# Editing a minibinder against a SWIM-type domain protein

The target is a SWIM-type domain-containing protein from Thermoprotei.

Target sequence: MSVEETMNYVLKIPWHDIERNLISRVQLKKIIKLRIILDKREINYPIYFYVGEKRDHVMIPYVFCSCKNFTIRVMSKKKKPSCKHLIMLRLALDKSMYREIYIDDLTLLKKIINEIIRIGLSPTLRKLLYISRNRRYERGRTDGA

Starting binder sequence: MLEDLESAIKYLKKAMEYIKNAIAESAGSDDWKEILKLYVNLLEIIVELEALVYKEIKKREKQ

Here is the predicted structure of the unmutated complex.
């Protein structure tokens, strides 16, 4: 599948054709938008991730996912027009149904990318997600979880 | 100096779009891994240049 063919497929898939289990995964906030803020200014290059049970994937909207379904079945073997993760990302972007995290240190981004490339998941990303959730809840909760 | 830095940022941002396409086109092989790392490195350079431009603008506003 060419990049343009994948982009057109993902952009144009009708909402009624999107599987309910993909919608559920997006509602559970499996799509992560990582934003970069330096010196109190946001640098407008958000990077997107899918956090699965045992694997994490880096994504560029409409055109790229690091998952094996995309790299092998879509791009290498040309058997599918897209992976499920790119469809979920489009849904998340259309409905603003993603979790946002912010970093002020690009070495964290480099580490996350290297971890996904080397071992298929990012403990650094998962730690950032855990810290962000706990800080929000700690301000408004008594149980600390 | 400021104009030259702003022009460099403009061209580097255009290069980012080409590299995004190259990542996607290379996904059928293992080449995407190195190209993605280069994408992140280029992003770091752009961010550092933007920080320098911001600092220079603020210095000139105080003069």
């Amino acid at each position: 599948m060419s990049v343009e063919e994948t982009m057109n497929y993902v952009l144009k898939i009708p909402w009624h054709d999107i599987e309910r289990n993909l919608i559920s995964r997006v509602q559970l906030k499996k799509i992560i938008k990582l934003r970069i803020i330096l010196d109190k200014r946001e640098i407008n290059y958000p990077i997107y991730f899918y956090v699965g049970e045992k694997r994490d994937h880096v994504m560029i909207p409409y055109v790229f996912c690091s998952c094996k379904n995309f790299t092998i079945r879509v791009m290498s073997k040309k058997k599918k027009p897209s992976c499920k993760h790119l469809i979920m990302l489009r849904l998340a972007l259309d409905k603003s149904m993603y979790r946002e995290i912010y970093i002020d240190d690009l070495t964290l981004l480099k580490k996350i990318i290297n971890e996904i490339i080397r071992i298929g998941l990012s403990p650094t990303l998962r730690k950032l997600l855990y810290i962000s959730r706990n800080r929000r809840y700690e301000r408004g909760r008594t149980d600390g979880a | 100096m400021l104009e030259d830095l702003e022009s460099a940022i403009k061209y580097l941002k255009k290069a980012m779009e080409y590299i995004k396409n190259a990542i996607a086109e290379s996904a059928g092989s293992d080449d995407w891994k190195e190209i993605l790392k280069l994408y992140v490195n280029l992003l770091e350079i752009i961010v550092e240049l933007e920080a320098l431009v911001y600092k220079e603008i603020k210095k000139r506003e105080k003069q």

Every structure and effect described here is a computed prediction, not a measurement.

## Variant 1

Q: In the binder's first helix, N21 grazes target V3 and I23 packs against target I60 and F64. In its second, W32 covers target F64, S66, T71 and I117. True or false: relative to the template (the best design so far, initially the starting binder), N21→K, I23→V and W32→M would favor binding.

A: False; they are predicted to disfavor it. K21 still grazes V3, while V23 and M32 each retain only F64. Smaller side chains probably cover this largely nonpolar patch less well, though no single edit can be blamed.

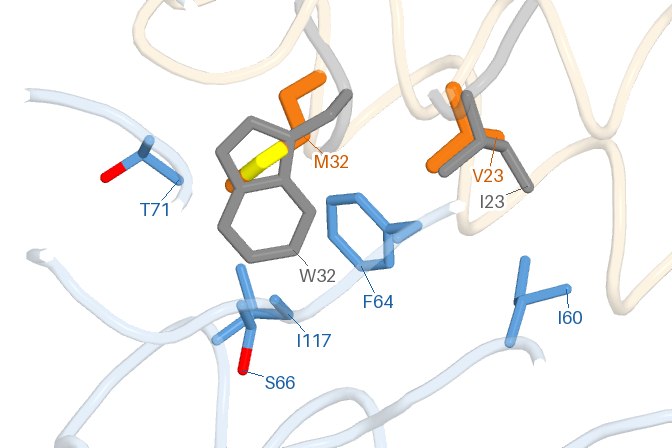
W32→M and I23→V near target I60, F64 and I117, with old side chains gray, new ones orange and target residues blue. These views use one predicted model apiece and draw its polar contacts as dashes; the text counts only contacts that most of the models share.

## Variant 2

Q: Binder G28, in the loop, lightly touches target T71, M75 and S76. On helix 2, Y39 brushes target Y45, and Y54 lies against target R41. Are G28→L, Y39→I and Y54→Q likely to strengthen binding?

A: No, they probably weaken it greatly, and no reliable bound arrangement emerges. Losing a flexible loop glycine or either aromatic ring could be responsible.

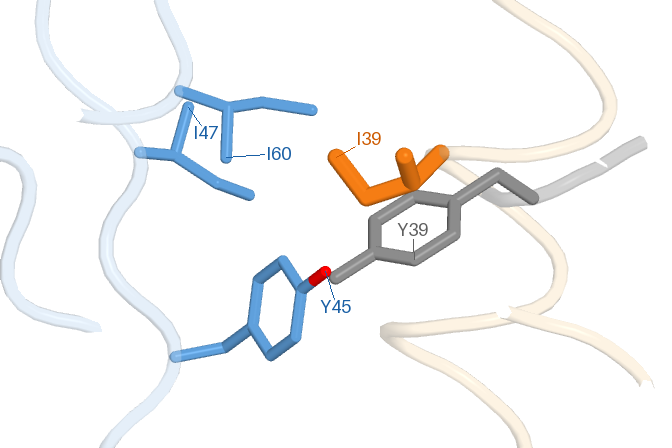
Y39→I beside target Y45, I47 and I60.

## Variant 3

Q: Binder I23 contacts target I60 and F64, A27 sits against target F64, F70 and M75, and L36 meets target I113. Can I order I23→M, A27→I and L36→Q without worrying about losing binding?

A: No, predicted binding drops sharply, and the binder's placement becomes uncertain. Isoleucine may crowd the alanine's space, and glutamine brings a polar group to a greasy contact, but these effects cannot be separated.

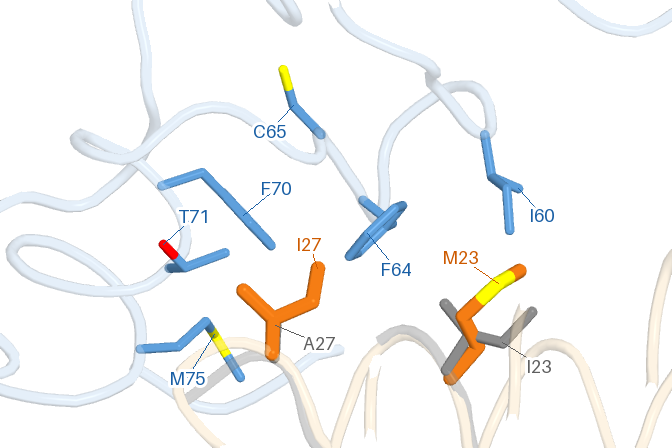
A27→I and I23→M, overlaid on the earlier design's pose, near target I60, F64, F70 and M75.

## Variant 4

Q: Binder L43, on helix 2, packs against target I36 and Y45. Can the L43→N variant out-bind the template?

A: No, it falls short in the prediction. N43 keeps Y45 and hydrogen-bonds to it, but loses I36. Elsewhere, binder K13 and M16 leave target Y45, while binder L36 and Y39 pick up target V58 and I47. The new hydrogen bond apparently cannot repay the loss of leucine's nonpolar surface.

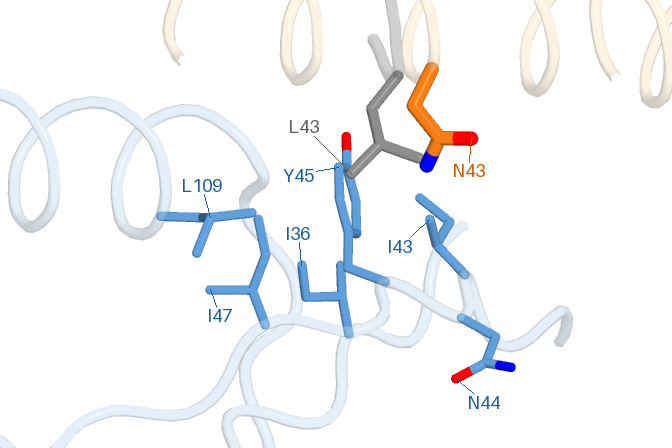
L43→N among target I36, I43, Y45 and L109.

## Variant 5

Q: Binder E50, late in helix 2, makes only glancing contact with target R41 and I43. Would E50→Y make the binder better?

A: Probably not; it looks much worse. Y50 settles against target I43, and binder I23 loses target I60. These small changes do not explain so large a drop, although removing a negative charge near R41 may contribute.

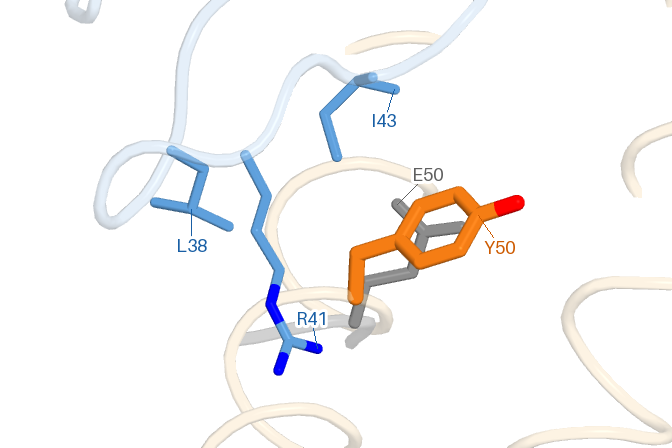
E50→Y near target L38, R41 and I43.

## Variant 6

Q: Binder E44, midway along helix 2, rests on target L106 and forms a salt bridge with target K110. Is the predicted effect of E44→R on affinity enhancing, neutral or detrimental?

A: Detrimental, and strongly so, with no dependable model of the complex. Reversing the charge likely turns attraction to K110 into repulsion.

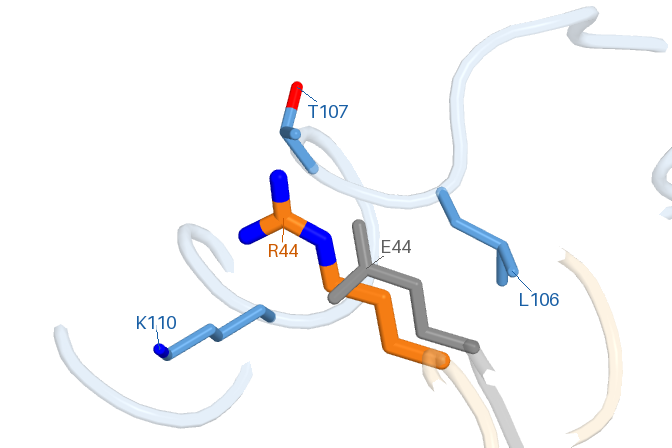
E44→R beside target L106, T107 and K110.

## Variant 7

Q: Binder V40, on helix 2, packs against target L109 and K110. True or false: relative to the template, V40→T would favor binding.

A: True, as predicted, and this variant becomes the template. T40 only brushes target K110 and I113. Binder L36 gains target V58 and binder Y39 gains target P46 and I47, while binder K13 and M16 leave target Y45.

Threonine keeps valine's branched shape but adds a hydroxyl, which may let the helix seat differently. Similar shifts accompany L43→N, however, so they do not fully explain the gain.

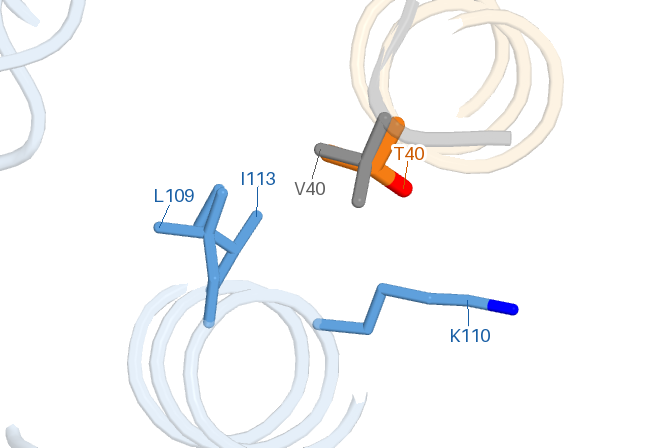
V40→T near target L109, K110 and I113.

## Variant 8

Q: Binder A24, on helix 1, contacts target V3 and V63. On helix 2, N41 hydrogen-bonds to target K110, and I46 has no consistent target partner. Are A24→G, N41→D and I46→V likely to strengthen binding?

A: Yes, likely, and all three enter the template. G24 lightly touches target V3, V63, F64, F70 and M75, D41 forms a salt bridge with K110, and V46 stays out of contact. Binder E25 gains target S2 and a hydrogen bond to the V3 backbone, while binder W32 loses target T71.

Removing alanine's methyl group may let helix 1 approach more closely, but this variant cannot assign the credit.

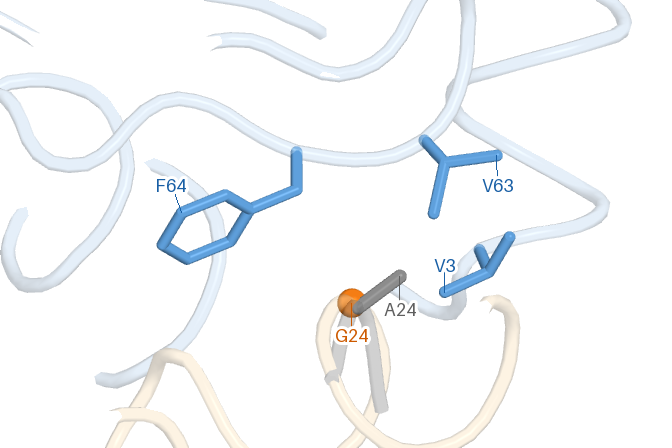
A24→G facing target V3, V63 and F64.

## Variant 9

Q: Binder Y39 now packs against target P46 and I47. Can I order Y39→R without worrying about losing binding?

A: No, binding likely drops steeply, and the binder has no clear predicted placement. Proline and isoleucine offer a nonpolar surface that probably suits an aromatic ring better than a flexible, charged arginine.

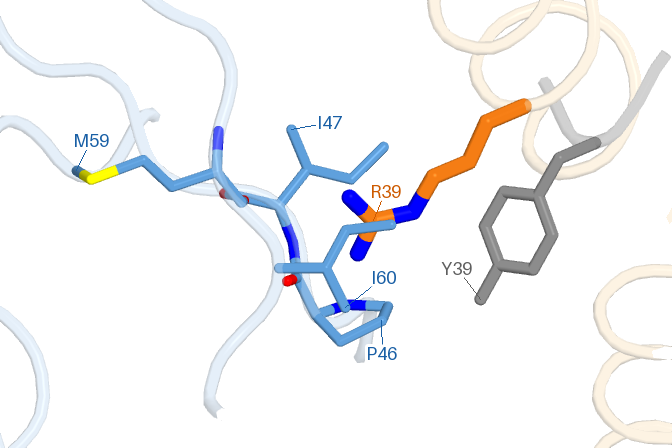
Y39→R, overlaid on the earlier design's pose, near target P46, I47 and I60.

## Variant 10

Q: In the current template, binder E50 forms a salt bridge with target R41. Can the E50→P variant out-bind the template?

A: No, it is predicted to fall far short. P50 scarcely reaches R41, and binder E25 loses target S2 and its hydrogen bond to V3. Proline may distort the helix, but tyrosine also fares badly here, so the lost negative charge is a plausible shared cause.

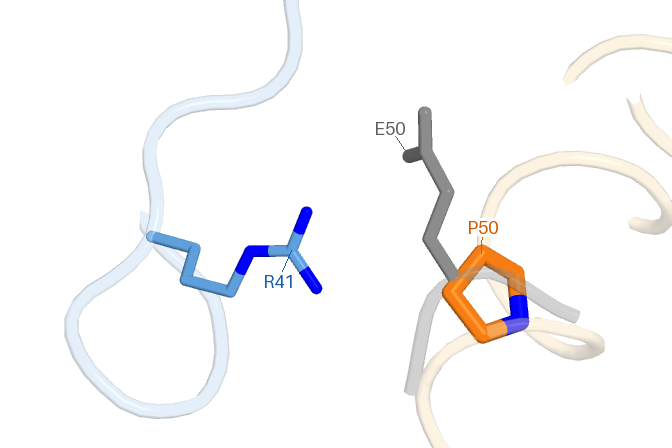
E50→P beside target R41.

## Variant 11

Q: Binder K20, on helix 1, lies against target I60. Would K20→F make the binder better?

A: Probably not; it looks worse. F20 keeps I60 and adds target P46, but binder Y39 loses P46 and binder E25 loses target S2. The new ring may compete with Y39 for the same surface.

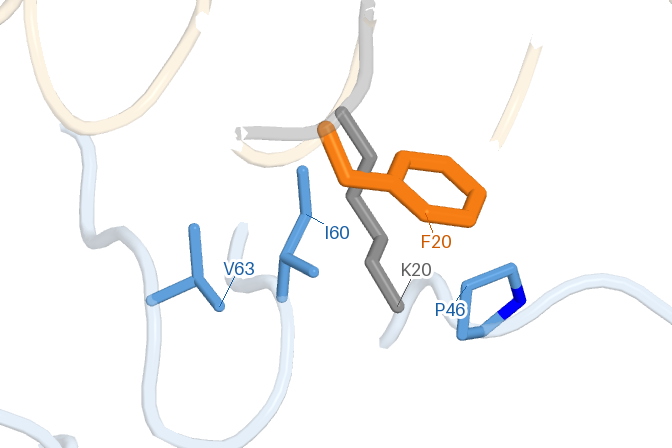
K20→F near target P46, I60 and V63.

## Variant 12

Q: Binder K20, still resting on target I60, can also be replaced by a ring bearing a hydroxyl. Is the predicted effect of K20→Y enhancing, neutral or detrimental?

A: Detrimental. Y20 trades I60 for target P46, and again binder Y39 loses P46 and binder E25 loses target S2. The repetition suggests that lysine's slender chain fits here without displacing its neighbors, whereas a ring does not.

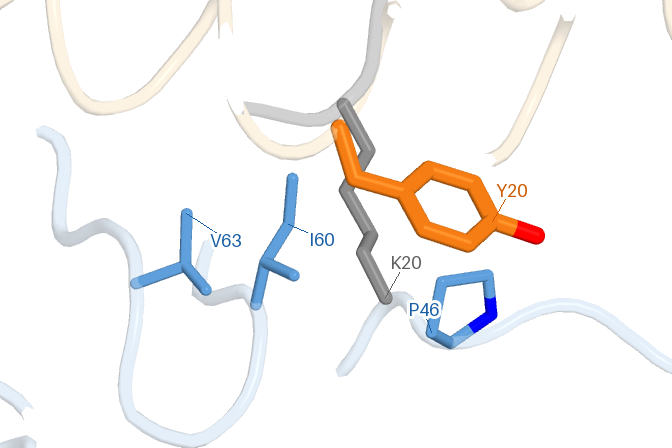
K20→Y near target P46, I60 and V63.

## Variant 13

Q: Binder D41 makes a salt bridge with target K110. True or false: relative to the template, D41→N would favor binding.

A: False; predicted binding is essentially unaffected, and the template keeps D41. N41 hydrogen-bonds to K110, so a neutral polar partner seems sufficient. Because this reverses one edit from variant 8, that earlier gain probably owes more to A24→G, I46→V or both.

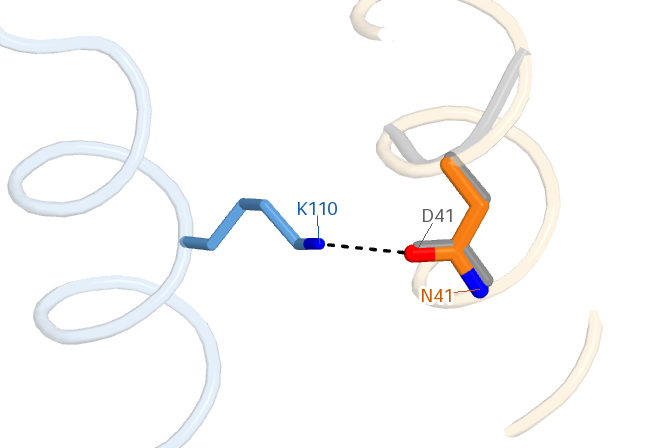
D41→N beside target K110.

## Variant 14

Q: Binder K20 contacts target I60, while binder D41 and E50 form salt bridges with target K110 and R41, respectively. Are K20→E, D41→Y and E50→M likely to strengthen binding?

A: No, they probably weaken it severely, leaving no trustworthy bound structure. Both acidic partners disappear and position 20 reverses its charge. The result fits the earlier sensitivity of position 50 without isolating it.

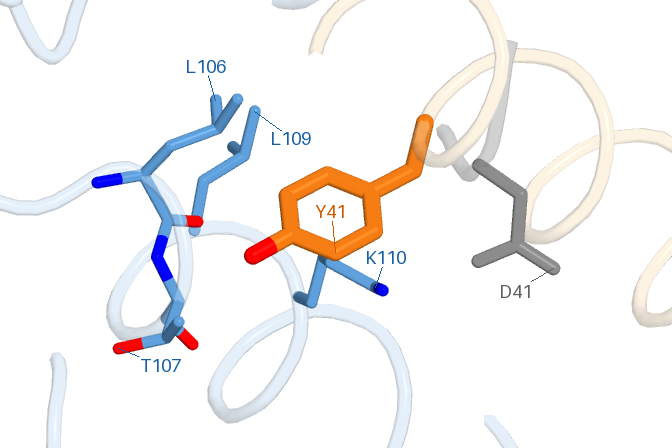
D41→Y, overlaid on the earlier design's pose, near target L106, L109 and K110.

## Variant 15

Q: Binder K33, near the start of helix 2, touches target I117. Can I order K33→P without worrying about losing binding?

A: Yes, predicted binding holds steady, though the edit is not carried forward. P33 keeps I117, and binder K37 gains a hydrogen bond to target N114. Proline is often tolerated in a helix's first turn, which may explain why it costs so little here.

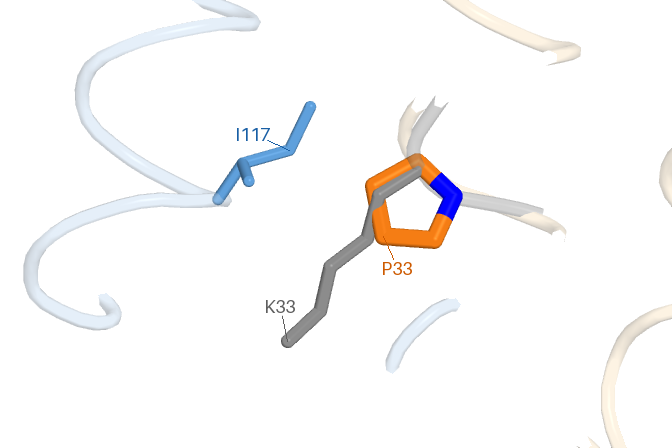
K33→P beside target I117.

## Variant 16

Q: Binder I23 contacts target I60 and F64, K37 rests on target I117, and Y54 grazes target R41. Can a variant with I23→V, K37→R and Y54→F out-bind the template?

A: No, the prediction is roughly a tie, and the template stays. V23 keeps both partners, R37 keeps I117 and hydrogen-bonds to target N114, and F54 packs against R41. Each edit largely preserves the original chemistry. Valine's acceptability here casts suspicion on W32→M in variant 1, although the templates differ.

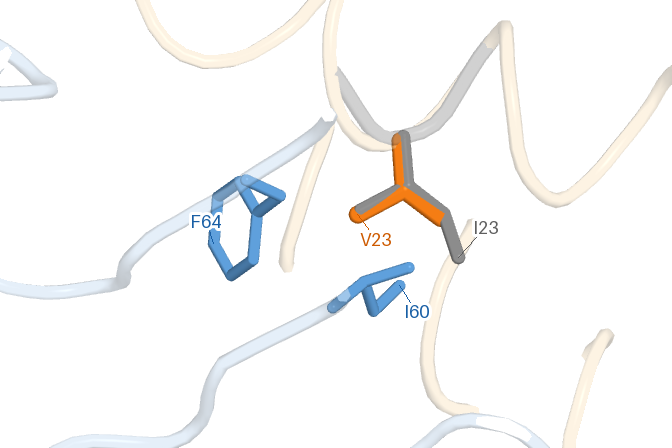
I23→V against target I60 and F64.

## Variant 17

Q: Binder E25 contacts target S2 and V3 and hydrogen-bonds to the V3 backbone. Binder A27 meets target F64, F70 and M75, and binder V47 meets target I43 and L106. Would E25→M, A27→F and V47→I make the binder better?

A: Probably not; it looks far worse. M25 loses the hydrogen bond and only skims target V3 and M75, F27 finds no lasting contact, and I47 keeps both partners. This points toward the two helix 1 edits, with phenylalanine perhaps too large for the alanine's niche.

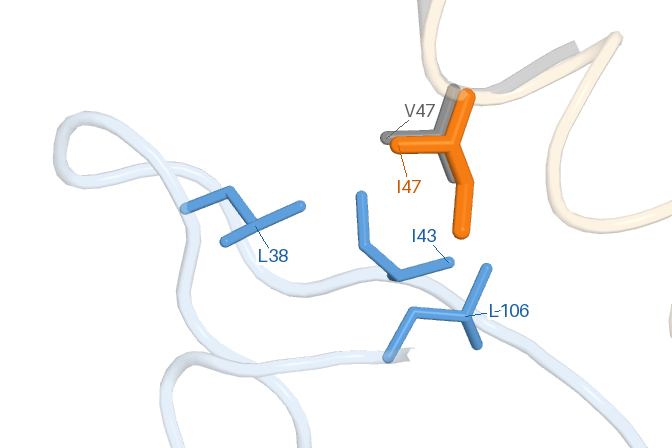
V47→I near target L38, I43 and L106.

## Variant 18

Q: Binder K20 touches target I60, and binder L36 packs against target V58 and I113. Binder E44 rests on target L106 and pairs with target K110. Is the predicted effect of K20→D, L36→Y and E44→P enhancing, neutral or detrimental?

A: Strongly detrimental, with no convincing bound arrangement. Proline removes the salt bridge and may kink the middle of helix 2. Tyrosine may also overfill the leucine's site, and aspartate offers I60 little nonpolar surface.

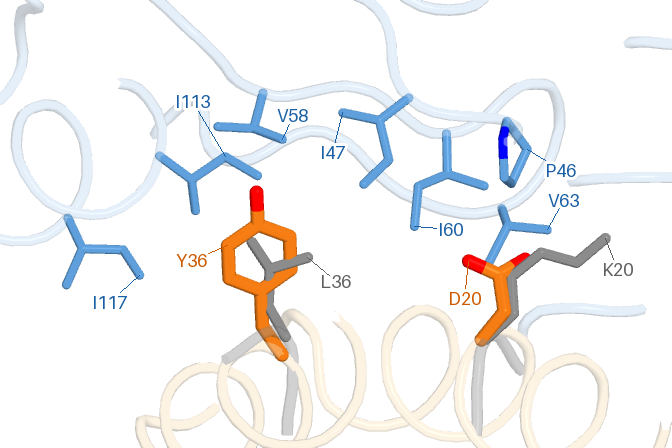
L36→Y and K20→D, overlaid on the earlier design's pose, near target V58, I60 and I113.

## Variant 19

Q: Binder D41 and E44 both form salt bridges with target K110, and E44 also touches target L106. Binder L43 contacts target Y45 and L106. True or false: relative to the template, D41→W, L43→M and E44→D would favor binding.

A: False; they are predicted to disfavor it heavily. W41 only grazes K110, M43 keeps Y45 but exchanges L106 for target L109, and D44 retains L106 and its salt bridge. Losing the polar partner at position 41 may matter, but the contacts do not account for so large a decline.

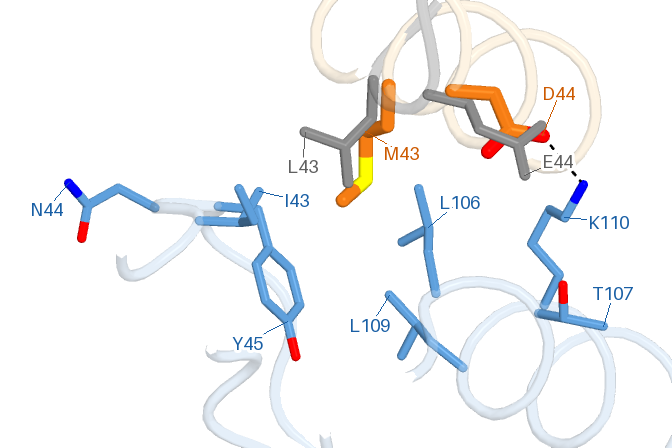
L43→M and E44→D near target Y45, L106, L109 and K110.

## The best design

Variant 8 is the best overall, carrying A24→G, V40→T, N41→D and I46→V. It is predicted to bind far better than the starting design, with a confidently modelled interface.

Final binder sequence: MLEDLESAIKYLKKAMEYIKNAIGESAGSDDWKEILKLYTDLLEIVVELEALVYKEIKKREKQ

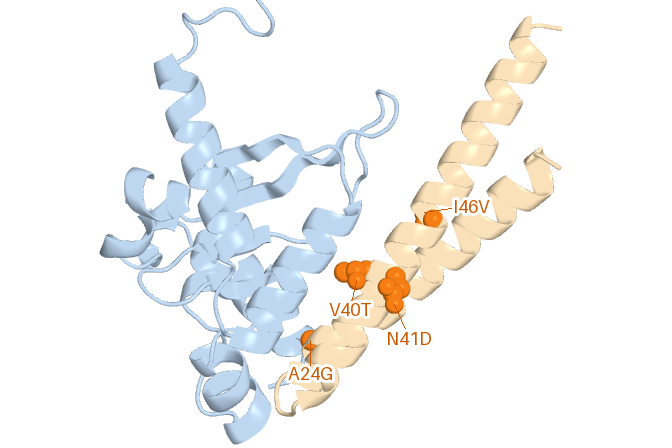
The final complex, with the target pale blue, the binder pale orange and side chains that differ from the start as orange spheres.

## What this target wants

The predictions favor nonpolar side chains of the right size across the target's hydrophobic surface. On binder helix 1, isoleucine or valine at 23 meets target I60 and F64, and a small alanine at 27 fits against target F64, F70 and M75. On helix 2, W32 covers target F64 and I117, L36 meets target V58 and I113, and Y39 lies on target P46 and I47. Binder L43 and V47 share target L106 and reach target Y45 and I43, respectively. Of these positions, only 39 and 43 are tested by single edits.

The predictions also favor acidic partners for the target's positive charges: binder E44 for target K110, and binder E50 for target R41. Binder position 41 accepts either aspartate or asparagine. Threonine is preferred to valine at 40, and glycine at 24 belongs to a favorable combination in which binder E25 hydrogen-bonds to the backbone of target V3.

The binder edits to avoid, by these predictions, are aromatic rings at 20, arginine at 39 or 44, asparagine at 43, and tyrosine or proline at 50. Bulk at 27 is suspect too, though it appears only alongside other edits. Proline seems tolerable at 33, near the start of its helix, but both variants that place it deeper in that helix fare poorly.